Student: What is the target, and where does the binder sit?

Tutor: It is proteasome assembly chaperone 3 from Ogataea. The site is a mainly helical surface mixing hydrophobic, polar and charged side chains. All structures and outcomes here are computed, not measured.

Student: The target sequence is: MSTTNIVKSVEPSFGAPFDIVLTLSKTKPLKENINTVPITVHISTEPNADLGCYVYSIVDTRTPSENPQIYQTLLNNASETLVDLGKRLGQLVSKKYLVPSYVSLSGQVSMQDFMGLIQETFALIEENWKINND

The starting minibinder, 77 residues long, is: SNAFIAMVKKEIKGMSIKQLEQFLQQVRNFMAAAKKAIAEGKGGSSALDALGDFDLEELEAFEKLIEEQLKKARKNQ

Backbone model:
């Protein structure tokens, strides 16, 4: 099983710049292969910032659904604000791609910053899978 | 009760009119993308279609908070 690591400094249209590290499977997971390969997302808005949250999300497979439940576990909860943001991003990633996700956030993230980083994160994932799928 | 609503309330208190206008446009763009993703279902190809699971009621609350803050800020010009 092959993975790709993406490391990028992002200057979004709205919100503060951030650094992102993505770990993805080389090819986009098939919809029937639920929870097979995780996506890992690490985002920092400040160099050397302490870890603020670390959230694991996984798709509930007990009942087939077009709108499945996502179960989440907090692996680190140092910042209550960042935990709320990390849970939302983890839910969005795992629900869209039907895979487990690891999300960490460090630094300071406003709601405006968060809305921008959501858009950029998904754009990066889709662009890399579009290229790697052929 | 919503932590995201509390974050927006805090953040907009310090924003200029220009910053509030920019944030309002960002929220409205987000709402439009979310509505499009919901209409297209999970089969959409846009990077933003994942936003269909974003709570539209939260986004509508953000919009109203920013509009109220803009009205207040414009009164003080």
């Amino acid at each position: 099983m092959s993975t790709t690591n993406i490391v990028k400094s992002v200057e979004p249209s709205f919100g503060a710049p951030f650094d992102i590290v993505l770990t993805l499977s080389k090819t986009k997971p098939l919809k029937e292969n639920i929870n097979t390969v995780p996506i890992t997302v690490h985002i920092s808005t400040e160099p050397n910032a302490d870890l603020g949250c670390y959230v694991y999300s996984i798709v509930d497979t007990r009942t087939p659904s077009e709108n499945p439940q996502i179960y989440q576990t907090l692996l680190n909860n140092a910042s209550e604000t960042l935990v709320d943001l990390g849970k939302r991003l983890g839910q969005l990633v795992s629900k869209k791609y039907l895979v487990p996700s690891y999300v960490s956030l460090s630094g300071q993230v406003s709601m405006q910053d968060f809305m921008g980083l959501i858009q950029e994160t998904f754009a990066l994932i889709e662009e890399n899978w579009k290229i790697n799928n052929d | 009760s919503n932590a995201f609503i509390a974050m927006v309330k805090k953040e907009i208190k310090g924003m200029s009119i220009k910053q509030l206008e920019q944030f309002l446009q960002q929220v409205r763009n987000f709402m439009a993308a979310a509505k499009k993703a919901i209409a297209e279902g999970k089969g959409g190809s846009s990077a933003l279609d994942a936003l269909g699971d974003f709570d539209l009621e939260e986004l509508e609350a953000f919009e109203k908070l920013i509009e109220e803050q803009l009205k207040k800020a414009r009164k003080n010009q």

Each design is compared with the parent sequence, the best so far. What happens with arginine in place of the binder's Glu11, which lies against target Ser110 and Met111 and hydrogen-bonds to the Met111 backbone?

Tutor: It ranks far lower, and no reliable pose emerges. Glutamate probably accepts that bond from a backbone NH, which arginine's side chain cannot do.

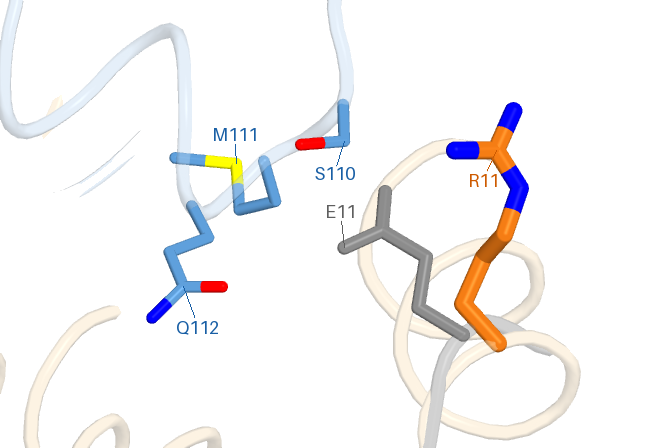
Arginine (orange) in place of Glu11 (gray), overlaid on the parent pose, with target Ser110, Met111 and Gln112 (blue). Only one of the repeated predictions is pictured each time, with dashes for its possible hydrogen bonds; the text goes by what most predictions agree on, which may be fewer bonds.

Student: And serine in place of that same Glu11?

Tutor: This also ranks far lower. Serine only grazes target Met111, and binder Gln26 loses a hydrogen bond to target Gln112. Serine seems too short to reach the backbone.

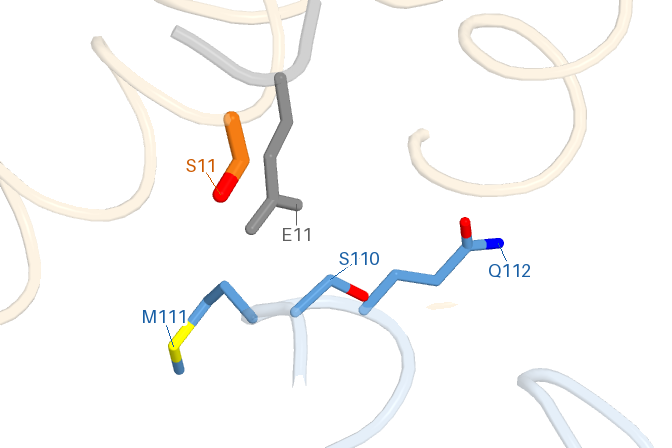
Serine in place of Glu11, with target Ser110, Met111 and Gln112.

Student: What about methionine in place of Glu11?

Tutor: Far lower again, with no dependable pose. Methionine has length but accepts hydrogen bonds poorly, so the position appears to need both reach and a good acceptor.

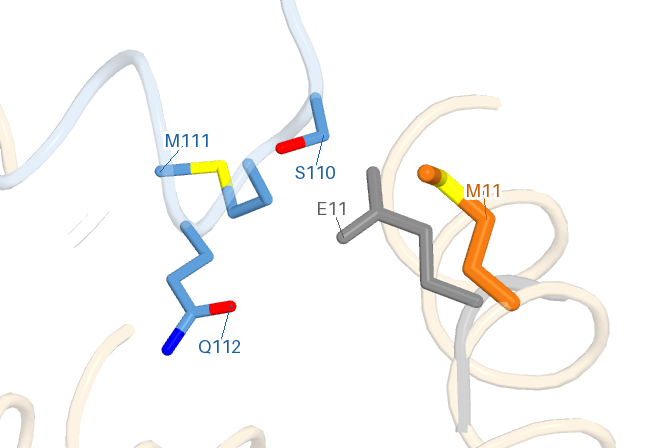
Methionine in place of Glu11, overlaid on the parent pose, with target Ser110, Met111 and Gln112.

Student: How does aspartate fare in place of Leu48, which brushes target Gln119?

Tutor: The design ranks higher and becomes the parent sequence. Asp48 makes no lasting target contact, but binder Gln26 gains packing against target Met115. A charge may suit this spot in helix 3 if it faces water.

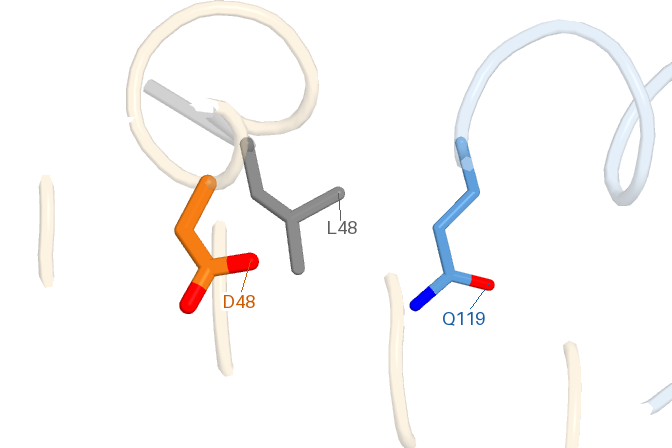
Aspartate in place of Leu48, with target Gln119.

Student: Suppose arginine goes in place of both Glu11, with its backbone bond, and Phe30, which rests on target Met115 and Gln119?

Tutor: The pair ranks far lower and cannot be placed with confidence. Arg11 alone does that, so the effect of Arg30 is unknown.

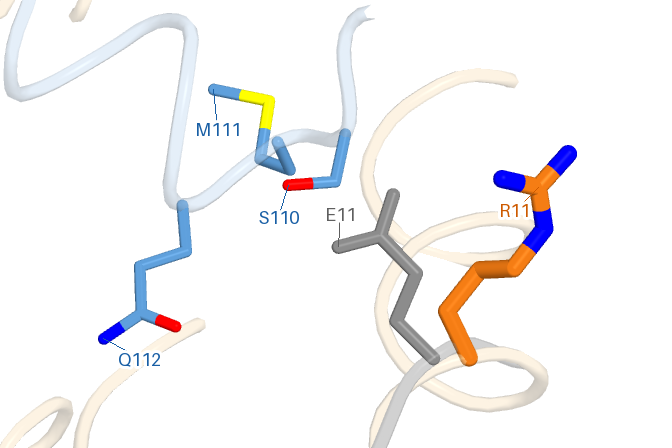
Arginine in place of Glu11, overlaid on the parent pose, with target Ser110, Met111 and Gln112.

Student: And serine in place of Asn29, which skims target Phe14 from helix 2?

Tutor: The ranking is about level, so the parent sequence stays. Serine lightly touches target Gln119 instead, and neither contact seems to matter much.

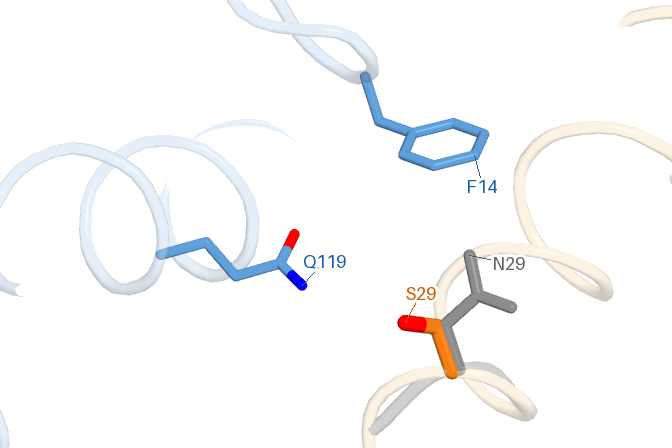
Serine in place of Asn29, with target Phe14 and Gln119.

Student: In the binder's loops, Met15 grazes target Gln112, and the Ser46 backbone hydrogen-bonds to target Lys96. What about glutamine in place of each?

Tutor: That ranks lower. Gln15 still grazes Gln112, while Gln46 loses the bond and just reaches target Lys31. Binder Gln22 and Gln26 come off target Phe14 and Met115, respectively. The lost bond may contribute, but neither mutation is tested alone.

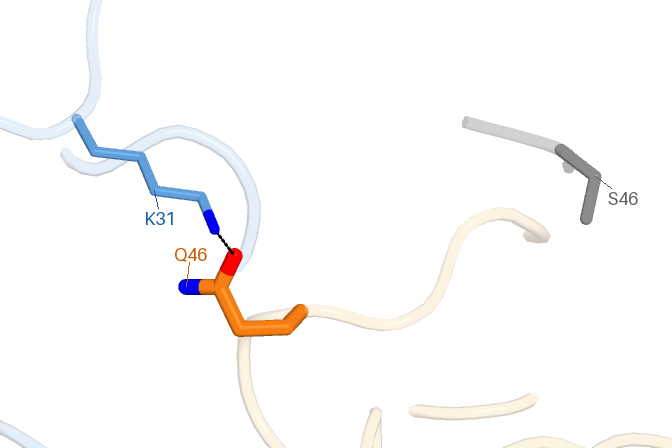
Glutamine in place of Ser46, with the parent overlaid on the new pose and target Lys31 drawn.

Student: What does leucine do in place of Val8, which sits against target Met111?

Tutor: It ranks far lower. Leucine hardly meets Met111, and binder Gln26 leaves target Met115, although binder Phe23 and Phe54 reach Met115 and Glu11 gains a hydrogen bond to target Ser110. The larger side chain may disturb how helix 1 seats.

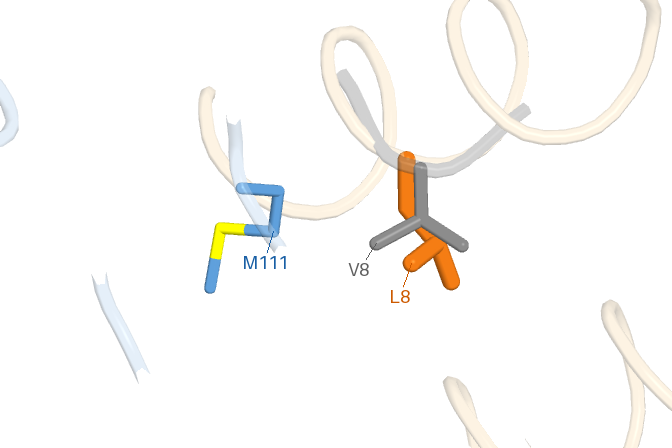
Leucine in place of Val8, with target Met111.

Student: And arginine in place of Ala47, which nestles against target Phe122?

Tutor: The design ranks lower. Arginine gives up Phe122 for a faint touch on target Lys96, and binder Gln26 loses target Met115. A long, positive side chain probably fits poorly so near a lysine.

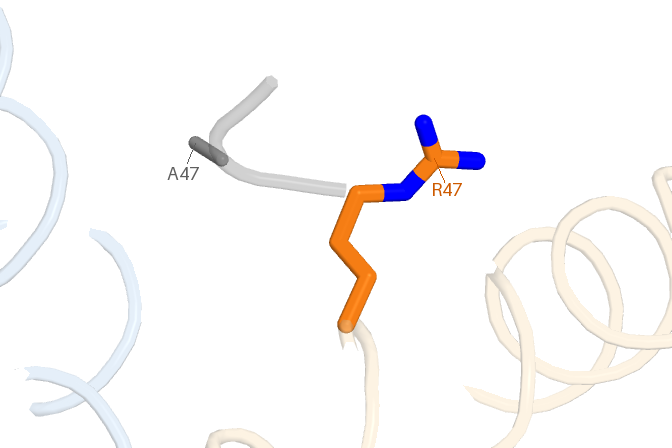
Arginine in place of Ala47, with the parent overlaid on the new pose.

Student: What about alanine in place of Gly52, which has no stable target contact?

Tutor: It ranks higher and is carried forward. Alanine makes no stable contact either, and binder Gln22 loses packing against target Phe14, so contacts don't explain the gain. Alanine may steady helix 3, since it favors helices more than glycine does.

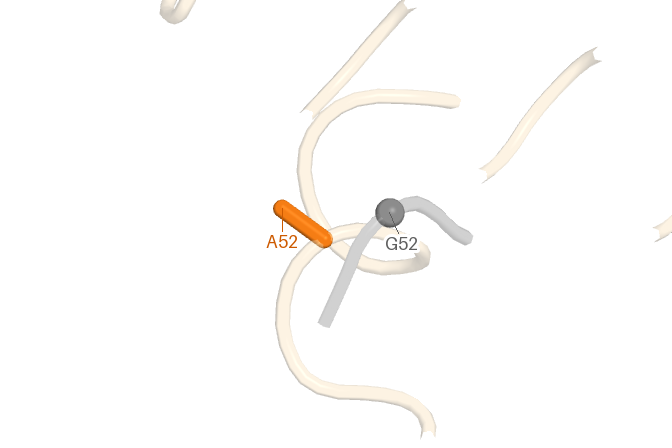
Alanine in place of Gly52.

Student: And valine in place of Ile5, also without a regular target contact?

Tutor: The ranking scarcely moves, and the mutation is not kept. Binder Phe62 picks up target Met115, but valine stays off the target, where one carbon less probably matters little.

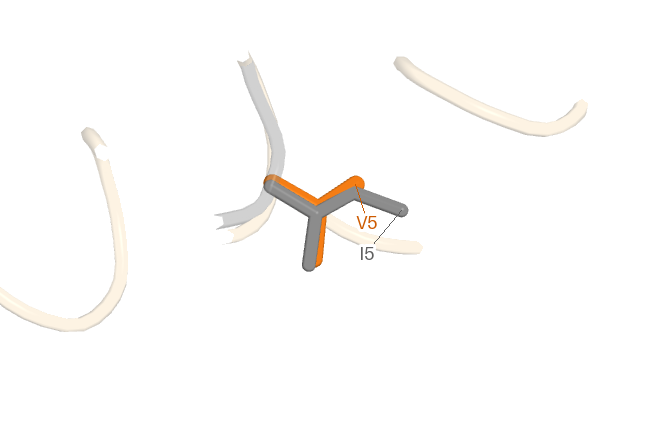
Valine in place of Ile5.

Student: Binder Phe4 lies across target Asp84, Leu85, Arg88 and Met111, while binder Gln22 brushes target Phe14. What about glutamine in place of Phe4 with tryptophan in place of Gln22?

Tutor: Together they rank lower. Gln4 keeps Leu85 and Met111 and hydrogen-bonds to Arg88. Trp22 covers target Ser13, Phe14 and Gln112, but binder Gln26 loses Phe14 and both its hydrogen bonds to Gln112. Either the missing phenyl ring or a displaced Gln26 could be responsible.

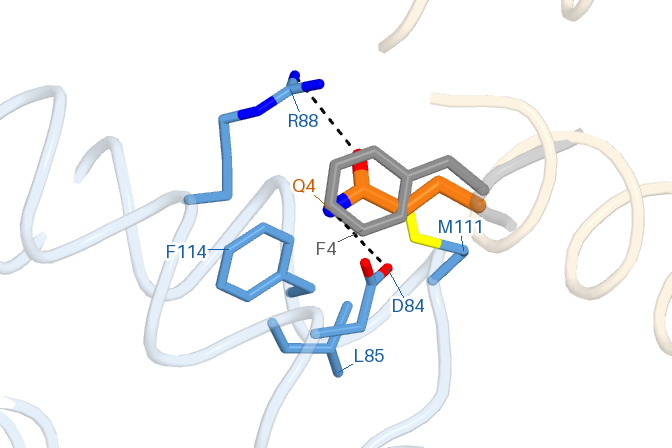
Glutamine in place of Phe4, with target Asp84, Leu85, Arg88, Met111 and Phe114.

Student: How about serine in place of Gln26, which meets target Phe14 and bonds to both the backbone and side chain of target Gln112?

Tutor: That ranks lower. Serine touches both residues and keeps the side-chain bond, but is probably too short for the backbone one. Binder Met7 also loses target Met111.

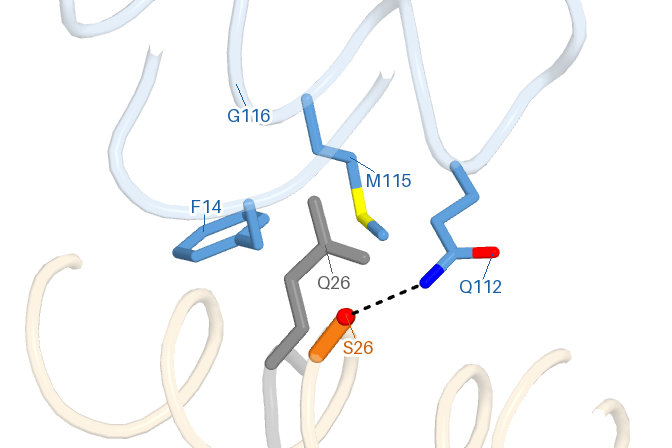
Serine in place of Gln26, with target Phe14, Gln112, Met115 and Gly116.

Student: What of tyrosine in place of Phe30, on target Met115 and Gln119, plus asparagine in place of Asp48, now grazing Gln119?

Tutor: This combination ranks lower. Tyrosine keeps the packing and hydrogen-bonds to the backbones of target Met115 and Gly116, but the pose shifts, and binder Ala47 and Ala50 leave target Phe122. Accommodating the hydroxyl may move the binder, though losing Asp48's charge could also matter.

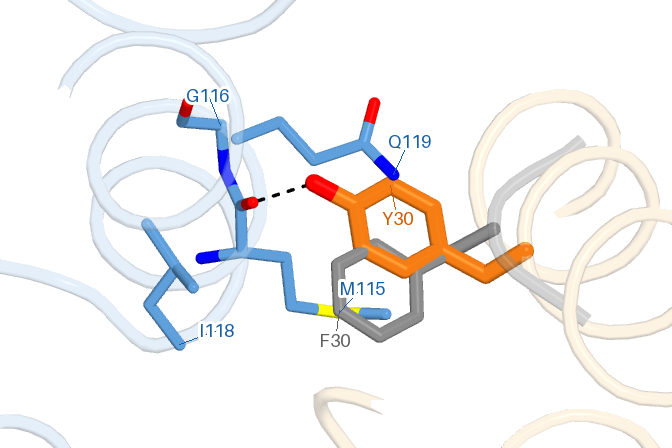
Tyrosine in place of Phe30, with target Met115, Gly116, Ile118 and Gln119.

Student: And methionine in place of Gln26, the partner of target Phe14 and Gln112?

Tutor: It ranks lower. Methionine lies against target Phe14, Gln112 and Met115 but forms neither hydrogen bond. Taken with serine, this suggests that glutamine's paired bonds are what count.

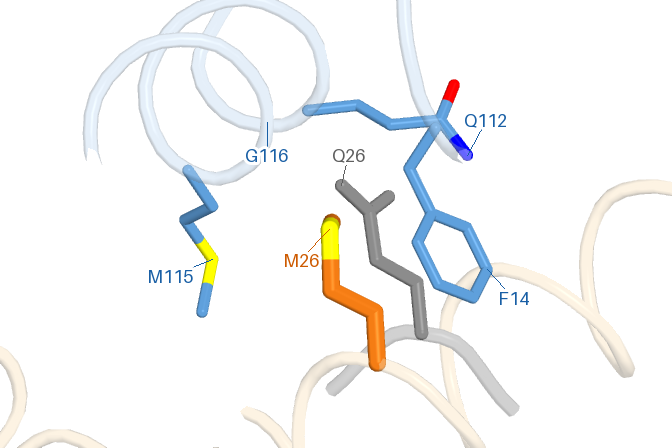
Methionine in place of Gln26, with target Phe14, Gln112, Met115 and Gly116.

Student: What about valine in place of Phe4, on its patch around target Leu85, with methionine in place of Phe23, which contacts target Gln112?

Tutor: The result ranks lower. Met23 retains Gln112, whereas Val4 holds target Asp84 and Arg88 but loses Leu85 and Met111. Reduced hydrophobic packing is a plausible cause, though the two mutations cannot be separated.

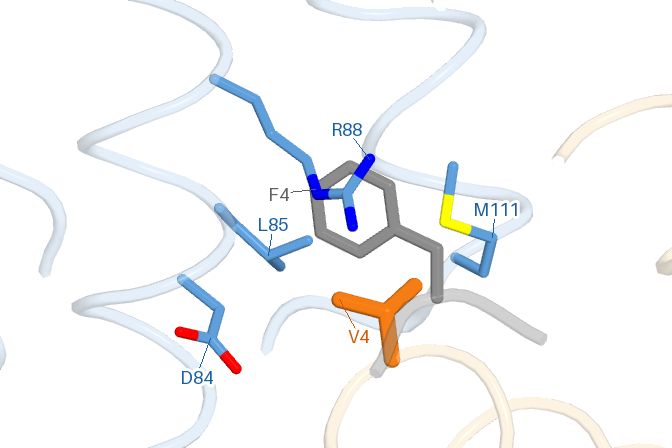
Valine in place of Phe4, with target Asp84, Leu85, Arg88 and Met111.

Student: And serine in place of Asn2, which has no lasting target contact, with leucine in place of Glu58, which forms a salt bridge with target Arg88?

Tutor: This ranks higher, and both join the parent sequence. Ser2 stays off the target, and Leu58 only skims Arg88. Elsewhere, binder Gln22 meets target Phe14, binder Phe30 reaches target Ile118, and the binder's Gly44 backbone bonds to target Lys96. The binder may settle better without the bridge, but neither mutation can take sole credit.

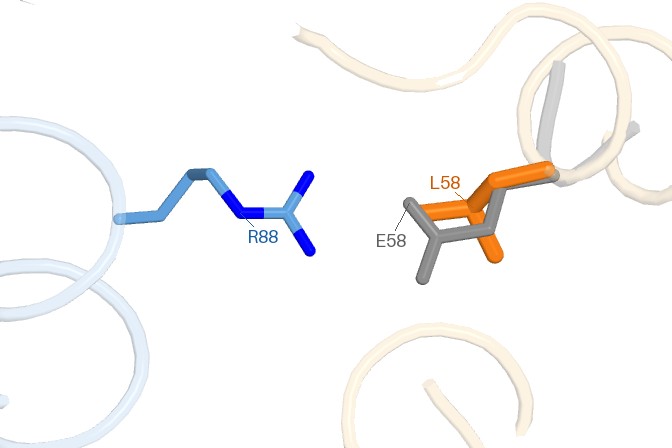
Leucine in place of Glu58, with target Arg88.

Student: What happens with glutamate in place of Asp55, a loop residue lightly touching target Arg88?

Tutor: It ranks far lower. The light touch remains, and binder Ser46 gains a hydrogen bond to target Glu126, but binder Phe30, Gly44 and Ala47 lose target Ile118, Lys96 and Phe122, respectively. The extra carbon may reshape the loop and move helix 3.

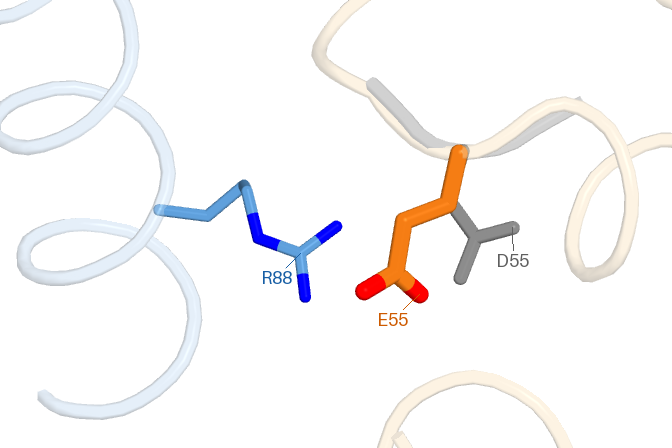
Glutamate in place of Asp55, with target Arg88.

Student: Which design is best overall?

Tutor: The one carrying Ser2, Asp48, Ala52 and Leu58. It ranks far higher than the start, and its interface is predicted confidently. Its sequence is: SSAFIAMVKKEIKGMSIKQLEQFLQQVRNFMAAAKKAIAEGKGGSSADDALADFDLELLEAFEKLIEEQLKKARKNQ

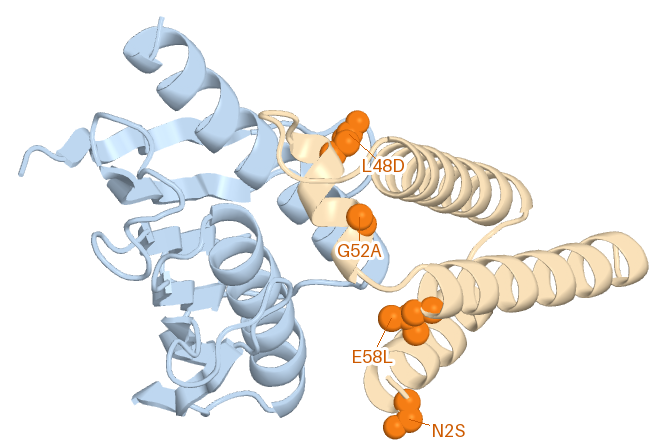
The final complex, with the target pale blue, the binder pale orange and the side chains that differ from the start as orange spheres.

Student: So what does this target want from a binder?

Tutor: The predictions favor hydrophobic cover for target Met111 and Met115, supplied by binder Phe4, Met7, Val8, Val27, Phe30 and Phe62. They favor two polar side chains long enough to bond to the target's backbone: glutamate at binder position 11 for Met111, and glutamine at 26 for Gln112. Further along, the binder's small Ala47 and Ala50 fit against target Phe122, its Phe54 meets target Arg88 and Ile118, and its Asp49 and loop backbone engage target Lys96.

The gains come at positions that end up with little target contact: aspartate at 48, alanine at 52, and serine at 2 paired with leucine at 58. The predictions disfavor replacing Glu11 or Gln26 and lengthening Val8, Ala47 or Asp55. They also lean toward keeping Phe4 and Phe30, although that evidence comes only from paired mutations.